Nanobody mutations against an Entotheonella ArsR-type protein

The target is an HTH arsR-type domain-containing protein from Entotheonella.

Target sequence: MKPIVDLIETETLPRYSDAFKALGHPARLQIFFFLVTKGAEGGNVSEIKAHVGIPDSTLSHHLETLRHAQLLHSDKQQQWIYYRVNVEMTNDLVRLLTACC

Starting nanobody binder (both chains numbered sequentially): QVQLQESGGGSVQAGGSLKLSCAASGRTSSIIEMGWFRQAPGQDREFVATIIFSFLPVYADSVKGRFTISRDNAKNTGYLQMNSLKPEDTAVYYCAASDDLGLRKEEEADYWGQGTQVTVSS

Modelled complex:
Amino acid sequence: MKPIVDLIETETLPRYSDAFKALGHPARLQIFFFLVTKGAEGGNVSEIKAHVGIPDSTLSHHLETLRHAQLLHSDKQQQWIYYRVNVEMTNDLVRLLTACC
Amino acid sequence: QVQLQESGGGSVQAGGSLKLSCAASGRTSSIIEMGWFRQAPGQDREFVATIIFSFLPVYADSVKGRFTISRDNAKNTGYLQMNSLKPEDTAVYYCAASDDLGLRKEEEADYWGQGTQVTVSS
Repeated sequence: MKPIVDLIETETLPRYSDAFKALGHPARLQIFFFLVTKGAEGGNVSEIKAHVGIPDSTLSHHLETLRHAQLLHSDKQQQWIYYRVNVEMTNDLVRLLTACC
Repeated sequence: QVQLQESGGGSVQAGGSLKLSCAASGRTSSIIEMGWFRQAPGQDREFVATIIFSFLPVYADSVKGRFTISRDNAKNTGYLQMNSLKPEDTAVYYCAASDDLGLRKEEEADYWGQGTQVTVSS
């Protein structure tokens, strides 16, 4: 578990700010929490689309926004692209928000 | 730093219900996932359910629709409501918790309870 002081250093705040900005959209929150429930396996685009029910082009844009903000990783396995939550970033964000407690 | 204590186990006939409790003490604010595993004689502990951030439940396929996991943060207590019980649900049920995301396998738990026996007779 990272110390709280490391989480609030000035060099890390832009990264966390970008992550919160990326999560500041209902569809991206739905995608993110769905992938949280998928754990280390993650989910492919078809599974994500089935859960959130939005057009393919819109979904692709949201996934890239989340990946660029370092909230998701993508991985190719055979002919499938899987997205999974960046566990380290997510744990850090939780610690940042709960540091007071 | 976290201690877990299960309660609520017992014997019930097939089709019956039981509610397990898991009381957490210590530095419980660090817990990201709280969940349940079970172990039948001669088998490894298998994942049953976890609740992430206190509001995102995940279930093993074998228990979906029959079991409900919840967590009461005010009481630092997790619950597993088990309905429509089957003889194959017979096992020792263990409460588990993790300080990190990803509680799905035995090796991913940071804390364990002592276990409570659930027996379902036909």

All structures and changes in binding described here are computed predictions, not measurements.

1. Q: Binder L101 rests against target V87 and T90, and its backbone hydrogen-bonds to target N91. Is L101→S likely to reinforce the interaction? A: No, it likely undermines it severely, and the starting design stays. No reliable bound arrangement emerges. Small, polar serine probably cannot replace leucine's nonpolar packing against this helix.

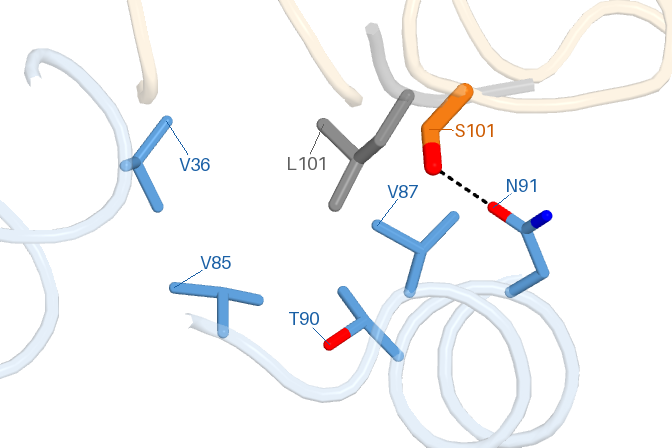
L101→S beside target V36, V85, V87, T90 and N91, with the old side chain gray, the new one orange and target residues blue. Only one of the repeated predictions is pictured each time, with dashes for its possible hydrogen bonds; the discussion ignores those that don't recur across predictions.

2. Q: Binder D99 only grazes target M1. What is the predicted consequence of D99→G for target engagement? A: Probably little change, and the mutation is not kept. Glycine makes no consistent contact, and binder L56 loses touch with target T37. The aspartate side chain seems to contribute little.

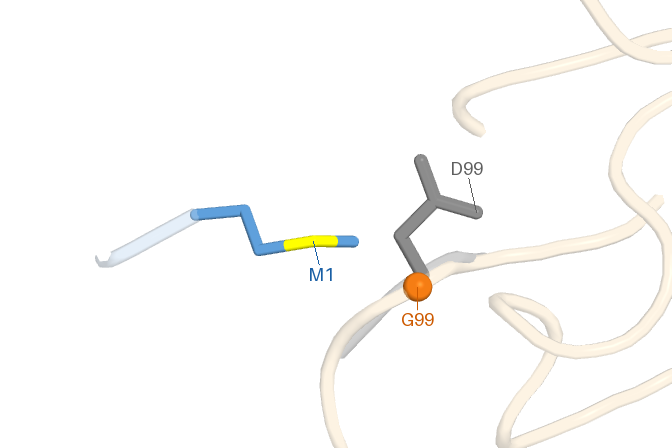
D99→G beside target M1.

3. Q: Binder V58 sits against target T37. Is the V58→F design predicted to bind worse than the best design so far? A: Yes, far worse, so V58 stays. The binder can no longer be placed with confidence. A phenyl ring is probably too bulky for the space that valine occupies.

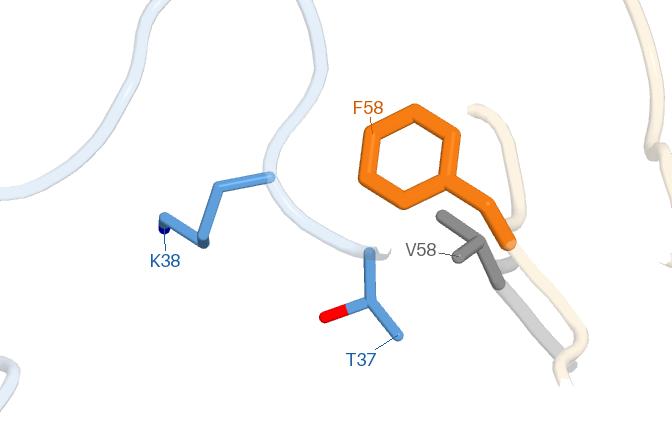
V58→F beside target T37 and K38.

4. Q: Binder D100 lies against target N91. Does D100→A strengthen or weaken the modelled complex? A: It weakens it, so D100 stays. Alanine has no lasting contact, and the binder shifts. Its S29 gains a backbone hydrogen bond to target R95, and its I32 trades target V94 for V87 and N91. Binder F53 loses target F33, and binder L56 loses target T37. Aspartate's polar contact may help hold the binder in position.

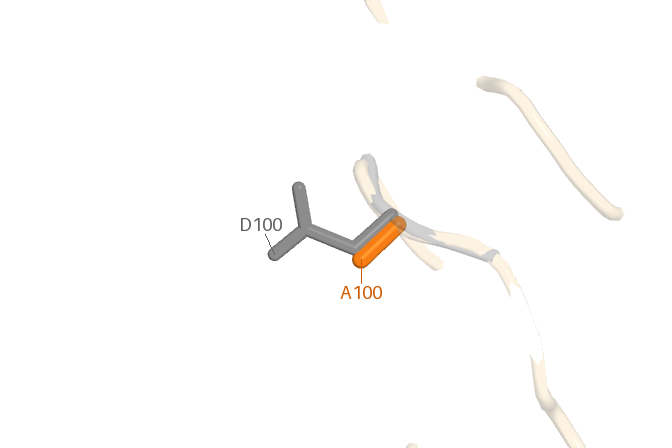
D100→A, with the old binder laid onto the new pose.

5. Q: V58→N replaces the binder valine next to target T37 with an amide. Is this design likely to gain or lose affinity? A: It is likely to lose a great deal, and is dropped. No dependable complex is predicted. Since both bulky phenylalanine and polar asparagine fare badly, the position appears to suit a compact, nonpolar side chain.

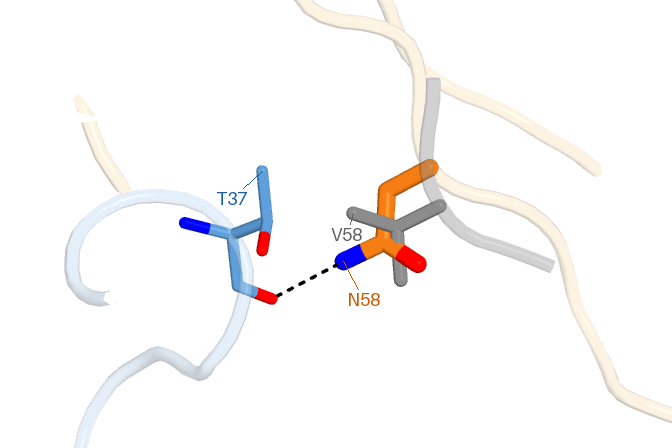
V58→N beside target T37.

6. Q: Binder I31, in CDR1, has no consistent contact with the target. Is I31→L likely to reinforce the interaction? A: Yes, it likely does, and this becomes the best design so far. Leucine makes no consistent contact either, but neighboring I32 now also meets target N91. The effect may be indirect, through the shape of the loop, though the contacts do not settle this.

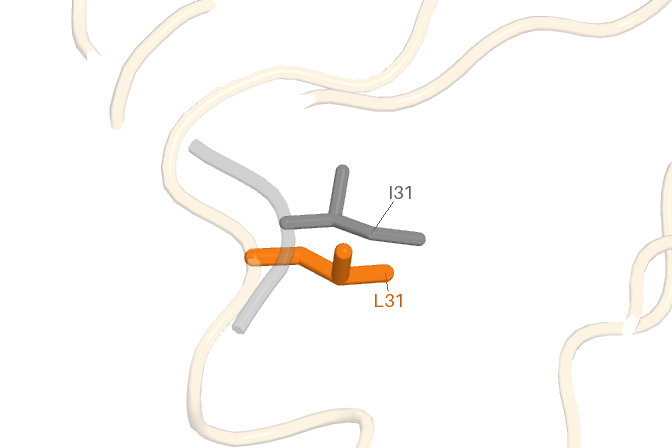
I31→L in the binder.

7. Q: Binder I52 leans on target V36. What is the predicted consequence of I52→E for target engagement? A: Probably much weaker engagement, so I52 stays. The binder finds no well-defined place on the target. Burying a carboxylate against valine would mean stripping away its water without supplying a polar partner, which may explain the loss.

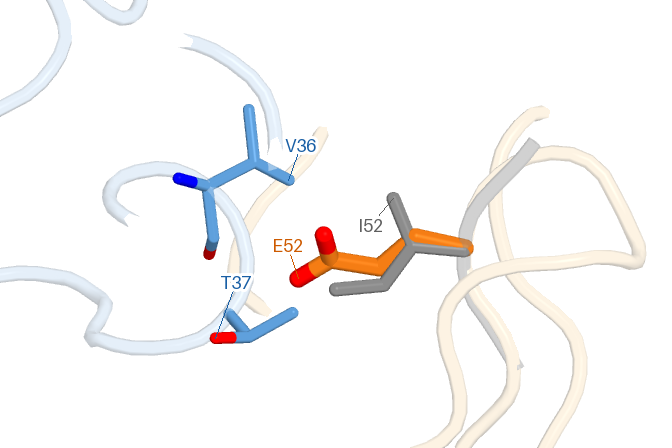
I52→E laid onto the earlier design's pose, beside target V36 and T37.

8. Q: Binder F55 contacts target F33. Is the F55→N design predicted to bind worse than the best design so far? A: Yes, worse, so F55 stays. Asparagine does not maintain the contact. Binder L56 also loses target V36, and binder S29 loses a hydrogen bond to the backbone of target C101. A small amide is probably a poor substitute for packing between aromatic rings.

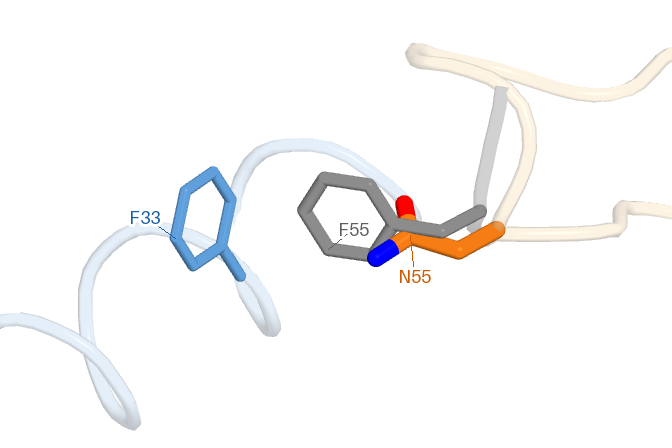
F55→N beside target F33.

9. Q: Binder R27 lightly brushes target M1, A99 and C101. Does R27→Y strengthen or weaken the modelled complex? A: It weakens it, so R27 stays. Tyrosine finds no regular partner, and hydrogen bonds disappear from binder S29 to the target C101 backbone and from binder D100 to target N91. Flexible, positive arginine may suit the target's C-terminal end better than a rigid ring does.

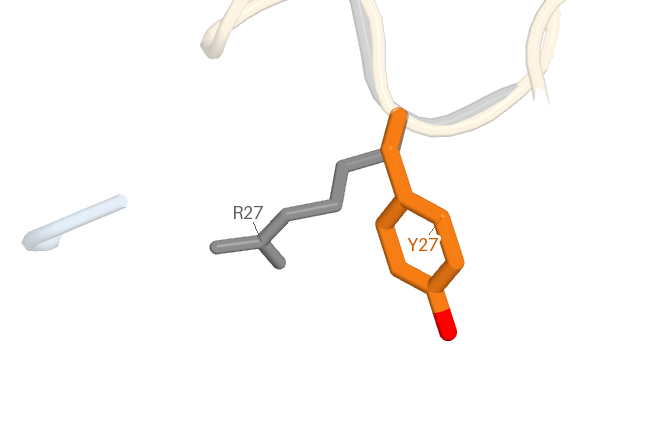
R27→Y, with the old binder laid onto the new pose.

10. Q: Binder D99 now just reaches target R95, while binder G102 has no stable contact. Is the D99→E + G102→F design likely to gain or lose affinity? A: It is likely to gain, and both mutations are carried forward. E99 still only grazes R95, whereas F102 settles against target V36, G39, A40 and V87. Binder L101 gives up its contact with V87. The ring plausibly covers a nonpolar patch that glycine leaves open, but this design alone cannot separate the two mutations.

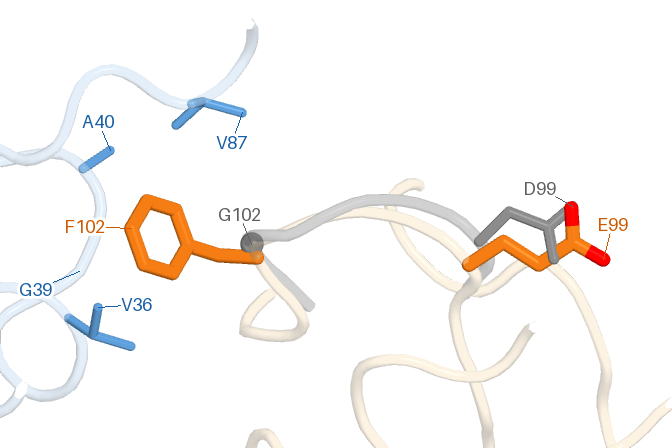
D99→E + G102→F, with target V36, G39, A40 and V87.

11. Q: Binder I52 touches target V36, and binder F102 covers target V36, G39, A40 and V87. Is I52→K + F102→E likely to reinforce the interaction? A: No, it likely undermines it severely, and neither mutation is kept. The prediction yields no trustworthy placement. Both mutations bring charge to a largely nonpolar surface, a plausible cause, although the share of each is unknown.

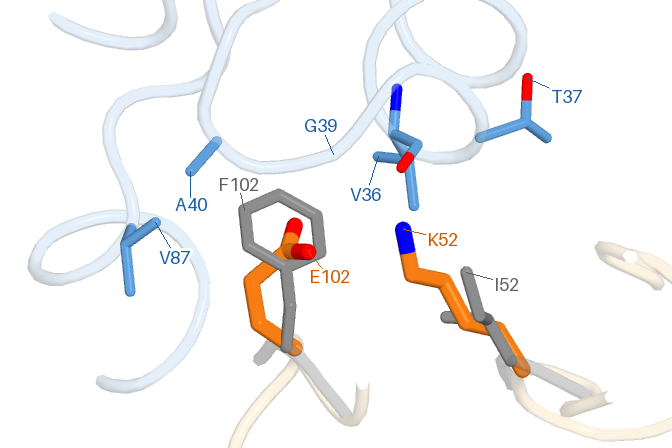
I52→K + F102→E laid onto the earlier design's pose, with target V36, T37, G39, A40 and V87.

12. Q: Binder S29 makes only glancing contact with target T98 and C101. What is the predicted consequence of S29→I for target engagement? A: Probably stronger engagement, and I29 joins the best design so far. Isoleucine fits against both residues. Binder R27 gains a hydrogen bond to the backbone of target T98, and binder L101 regains target V87. The larger nonpolar side chain likely fills space that serine leaves at the end of the target's helix.

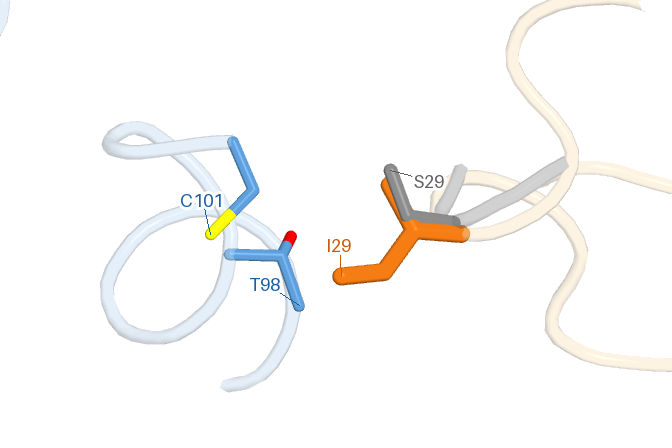
S29→I beside target T98 and C101.

13. Q: F102→G removes the binder ring that lies on target V36, G39, A40 and V87. Is this design predicted to bind worse than the best design so far? A: Yes, worse, so F102 stays. Glycine holds none of those contacts. Because binder E99 is still present, this reversal isolates position 102 and indicates that the ring contributes in its own right.

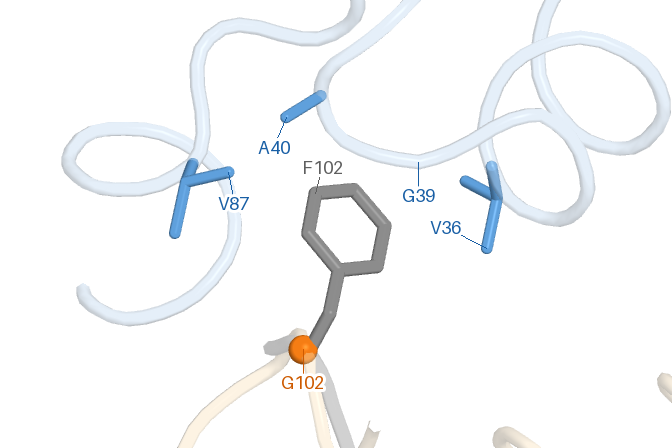
F102→G beside target V36, G39, A40 and V87.

14. Q: F102→D puts an acidic group where the binder meets target V36, G39, A40 and V87. Does it strengthen or weaken the modelled complex? A: It weakens it greatly, and is discarded. Aspartate makes no sustained contact. The loss exceeds that with glycine, suggesting that a charge beside this patch carries a cost beyond the missing ring.

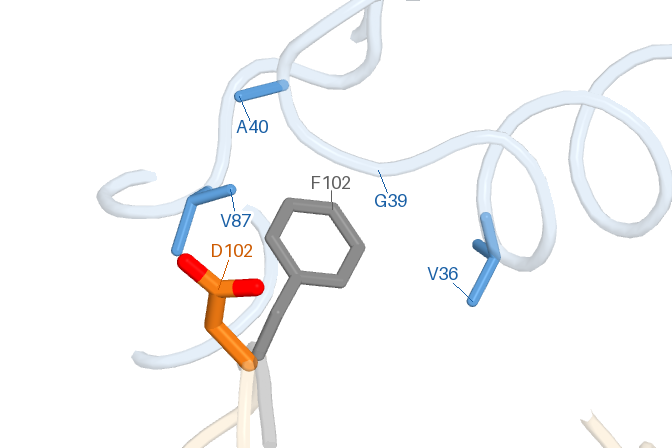
F102→D beside target V36, G39, A40 and V87.

15. Q: Binder L56 nestles among target F33, V36 and T37. Is the L56→Y design likely to gain or lose affinity? A: It is likely to lose heavily, so L56 stays. Tyrosine keeps only the F33 contact. Elsewhere, binder I32, F55 and L101 part from target N91, F33 and V87, respectively. The longer, flat side chain probably fits poorly and disturbs packing across the interface.

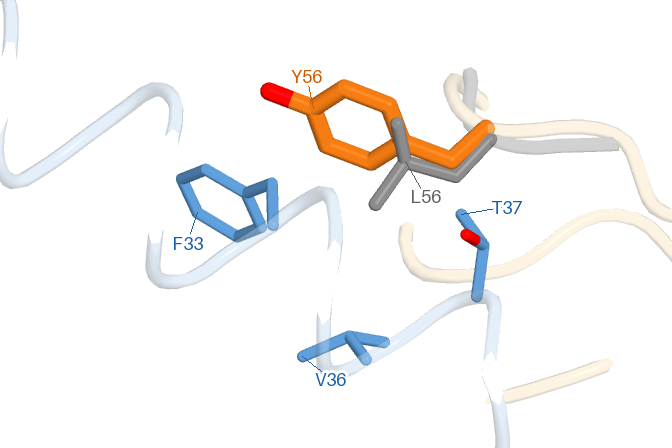
L56→Y beside target F33, V36 and T37.

16. Q: Binder L101 contacts target V87 and T90, with a backbone hydrogen bond to target N91. Is L101→A likely to reinforce the interaction? A: No, it likely undermines it badly, so L101 stays. As with serine, no convincing complex emerges. Alanine is nonpolar and can in principle make the same backbone bond, so leucine's size and reach appear to matter.

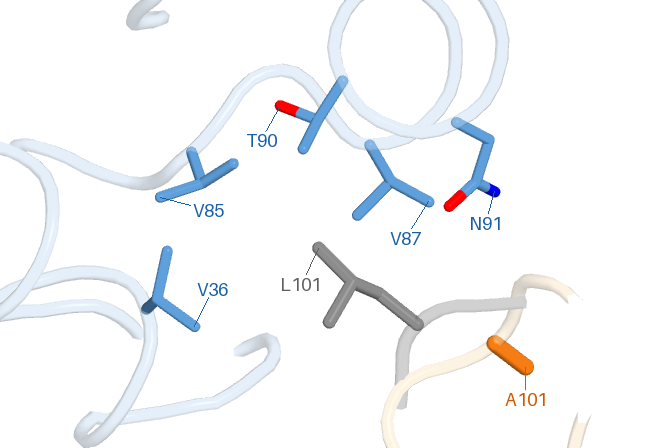
L101→A laid onto the earlier design's pose, beside target V36, V85, V87, T90 and N91.

17. Q: Binder L56 touches target F33, V36 and T37, and binder R104 hydrogen-bonds to the backbone of that T37. What is the predicted consequence of L56→I + R104→G for target engagement? A: Probably far weaker engagement, and neither mutation is kept. The binder's position becomes uncertain. Isoleucine branches closer to the backbone and may fit poorly, while glycine removes arginine's hydrogen-bonding side chain. Either or both could be responsible.

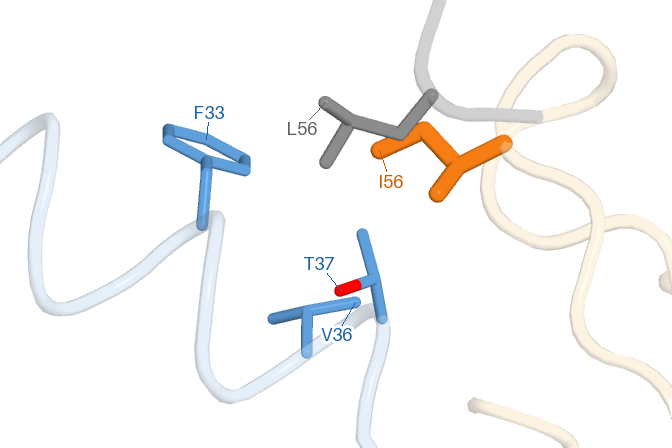
L56→I beside target F33, V36 and T37.

The best design overall carries S29→I + I31→L + D99→E + G102→F. It is predicted to bind far better than the starting design, and its interface is modelled with confidence.

Final sequence: QVQLQESGGGSVQAGGSLKLSCAASGRTISLIEMGWFRQAPGQDREFVATIIFSFLPVYADSVKGRFTISRDNAKNTGYLQMNSLKPEDTAVYYCAASEDLFLRKEEEADYWGQGTQVTVSS

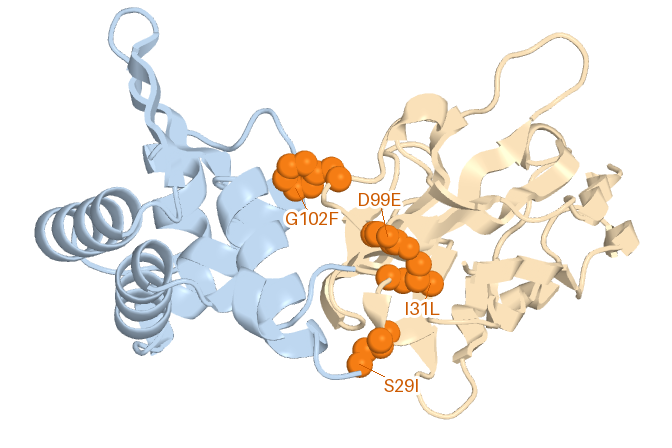
The whole final complex, with the target pale blue, the binder pale orange and side chains that differ from the start as orange spheres.

The predictions favor a closely fitted nonpolar surface on the binder. In CDR2, that means aliphatic I52, L56 and V58 and aromatic F53 and F55 over the target helix bearing F33, V36 and T37. In CDR3, it means a leucine at 101 against target V87 and T90, and a ring at 102 over target V36, G39, A40 and V87. In CDR1, I29 covers target T98 and C101, I32 meets target N91 and V94, and L31 seems to help indirectly.

Polar contacts complete the modelled interface. Binder D100 hydrogen-bonds to target N91 and forms a salt bridge with target R95. Binder R27 hydrogen-bonds to the target backbone at T98 and C101, and binder R104 does so at T37, though its own contribution is untested.

On the binder, the predictions favor avoiding charge at 52 and 102, small polar residues at 55, 58 and 101, aromatic rings at 27, 56 and 58, and shortened side chains at 100, 101 and 102.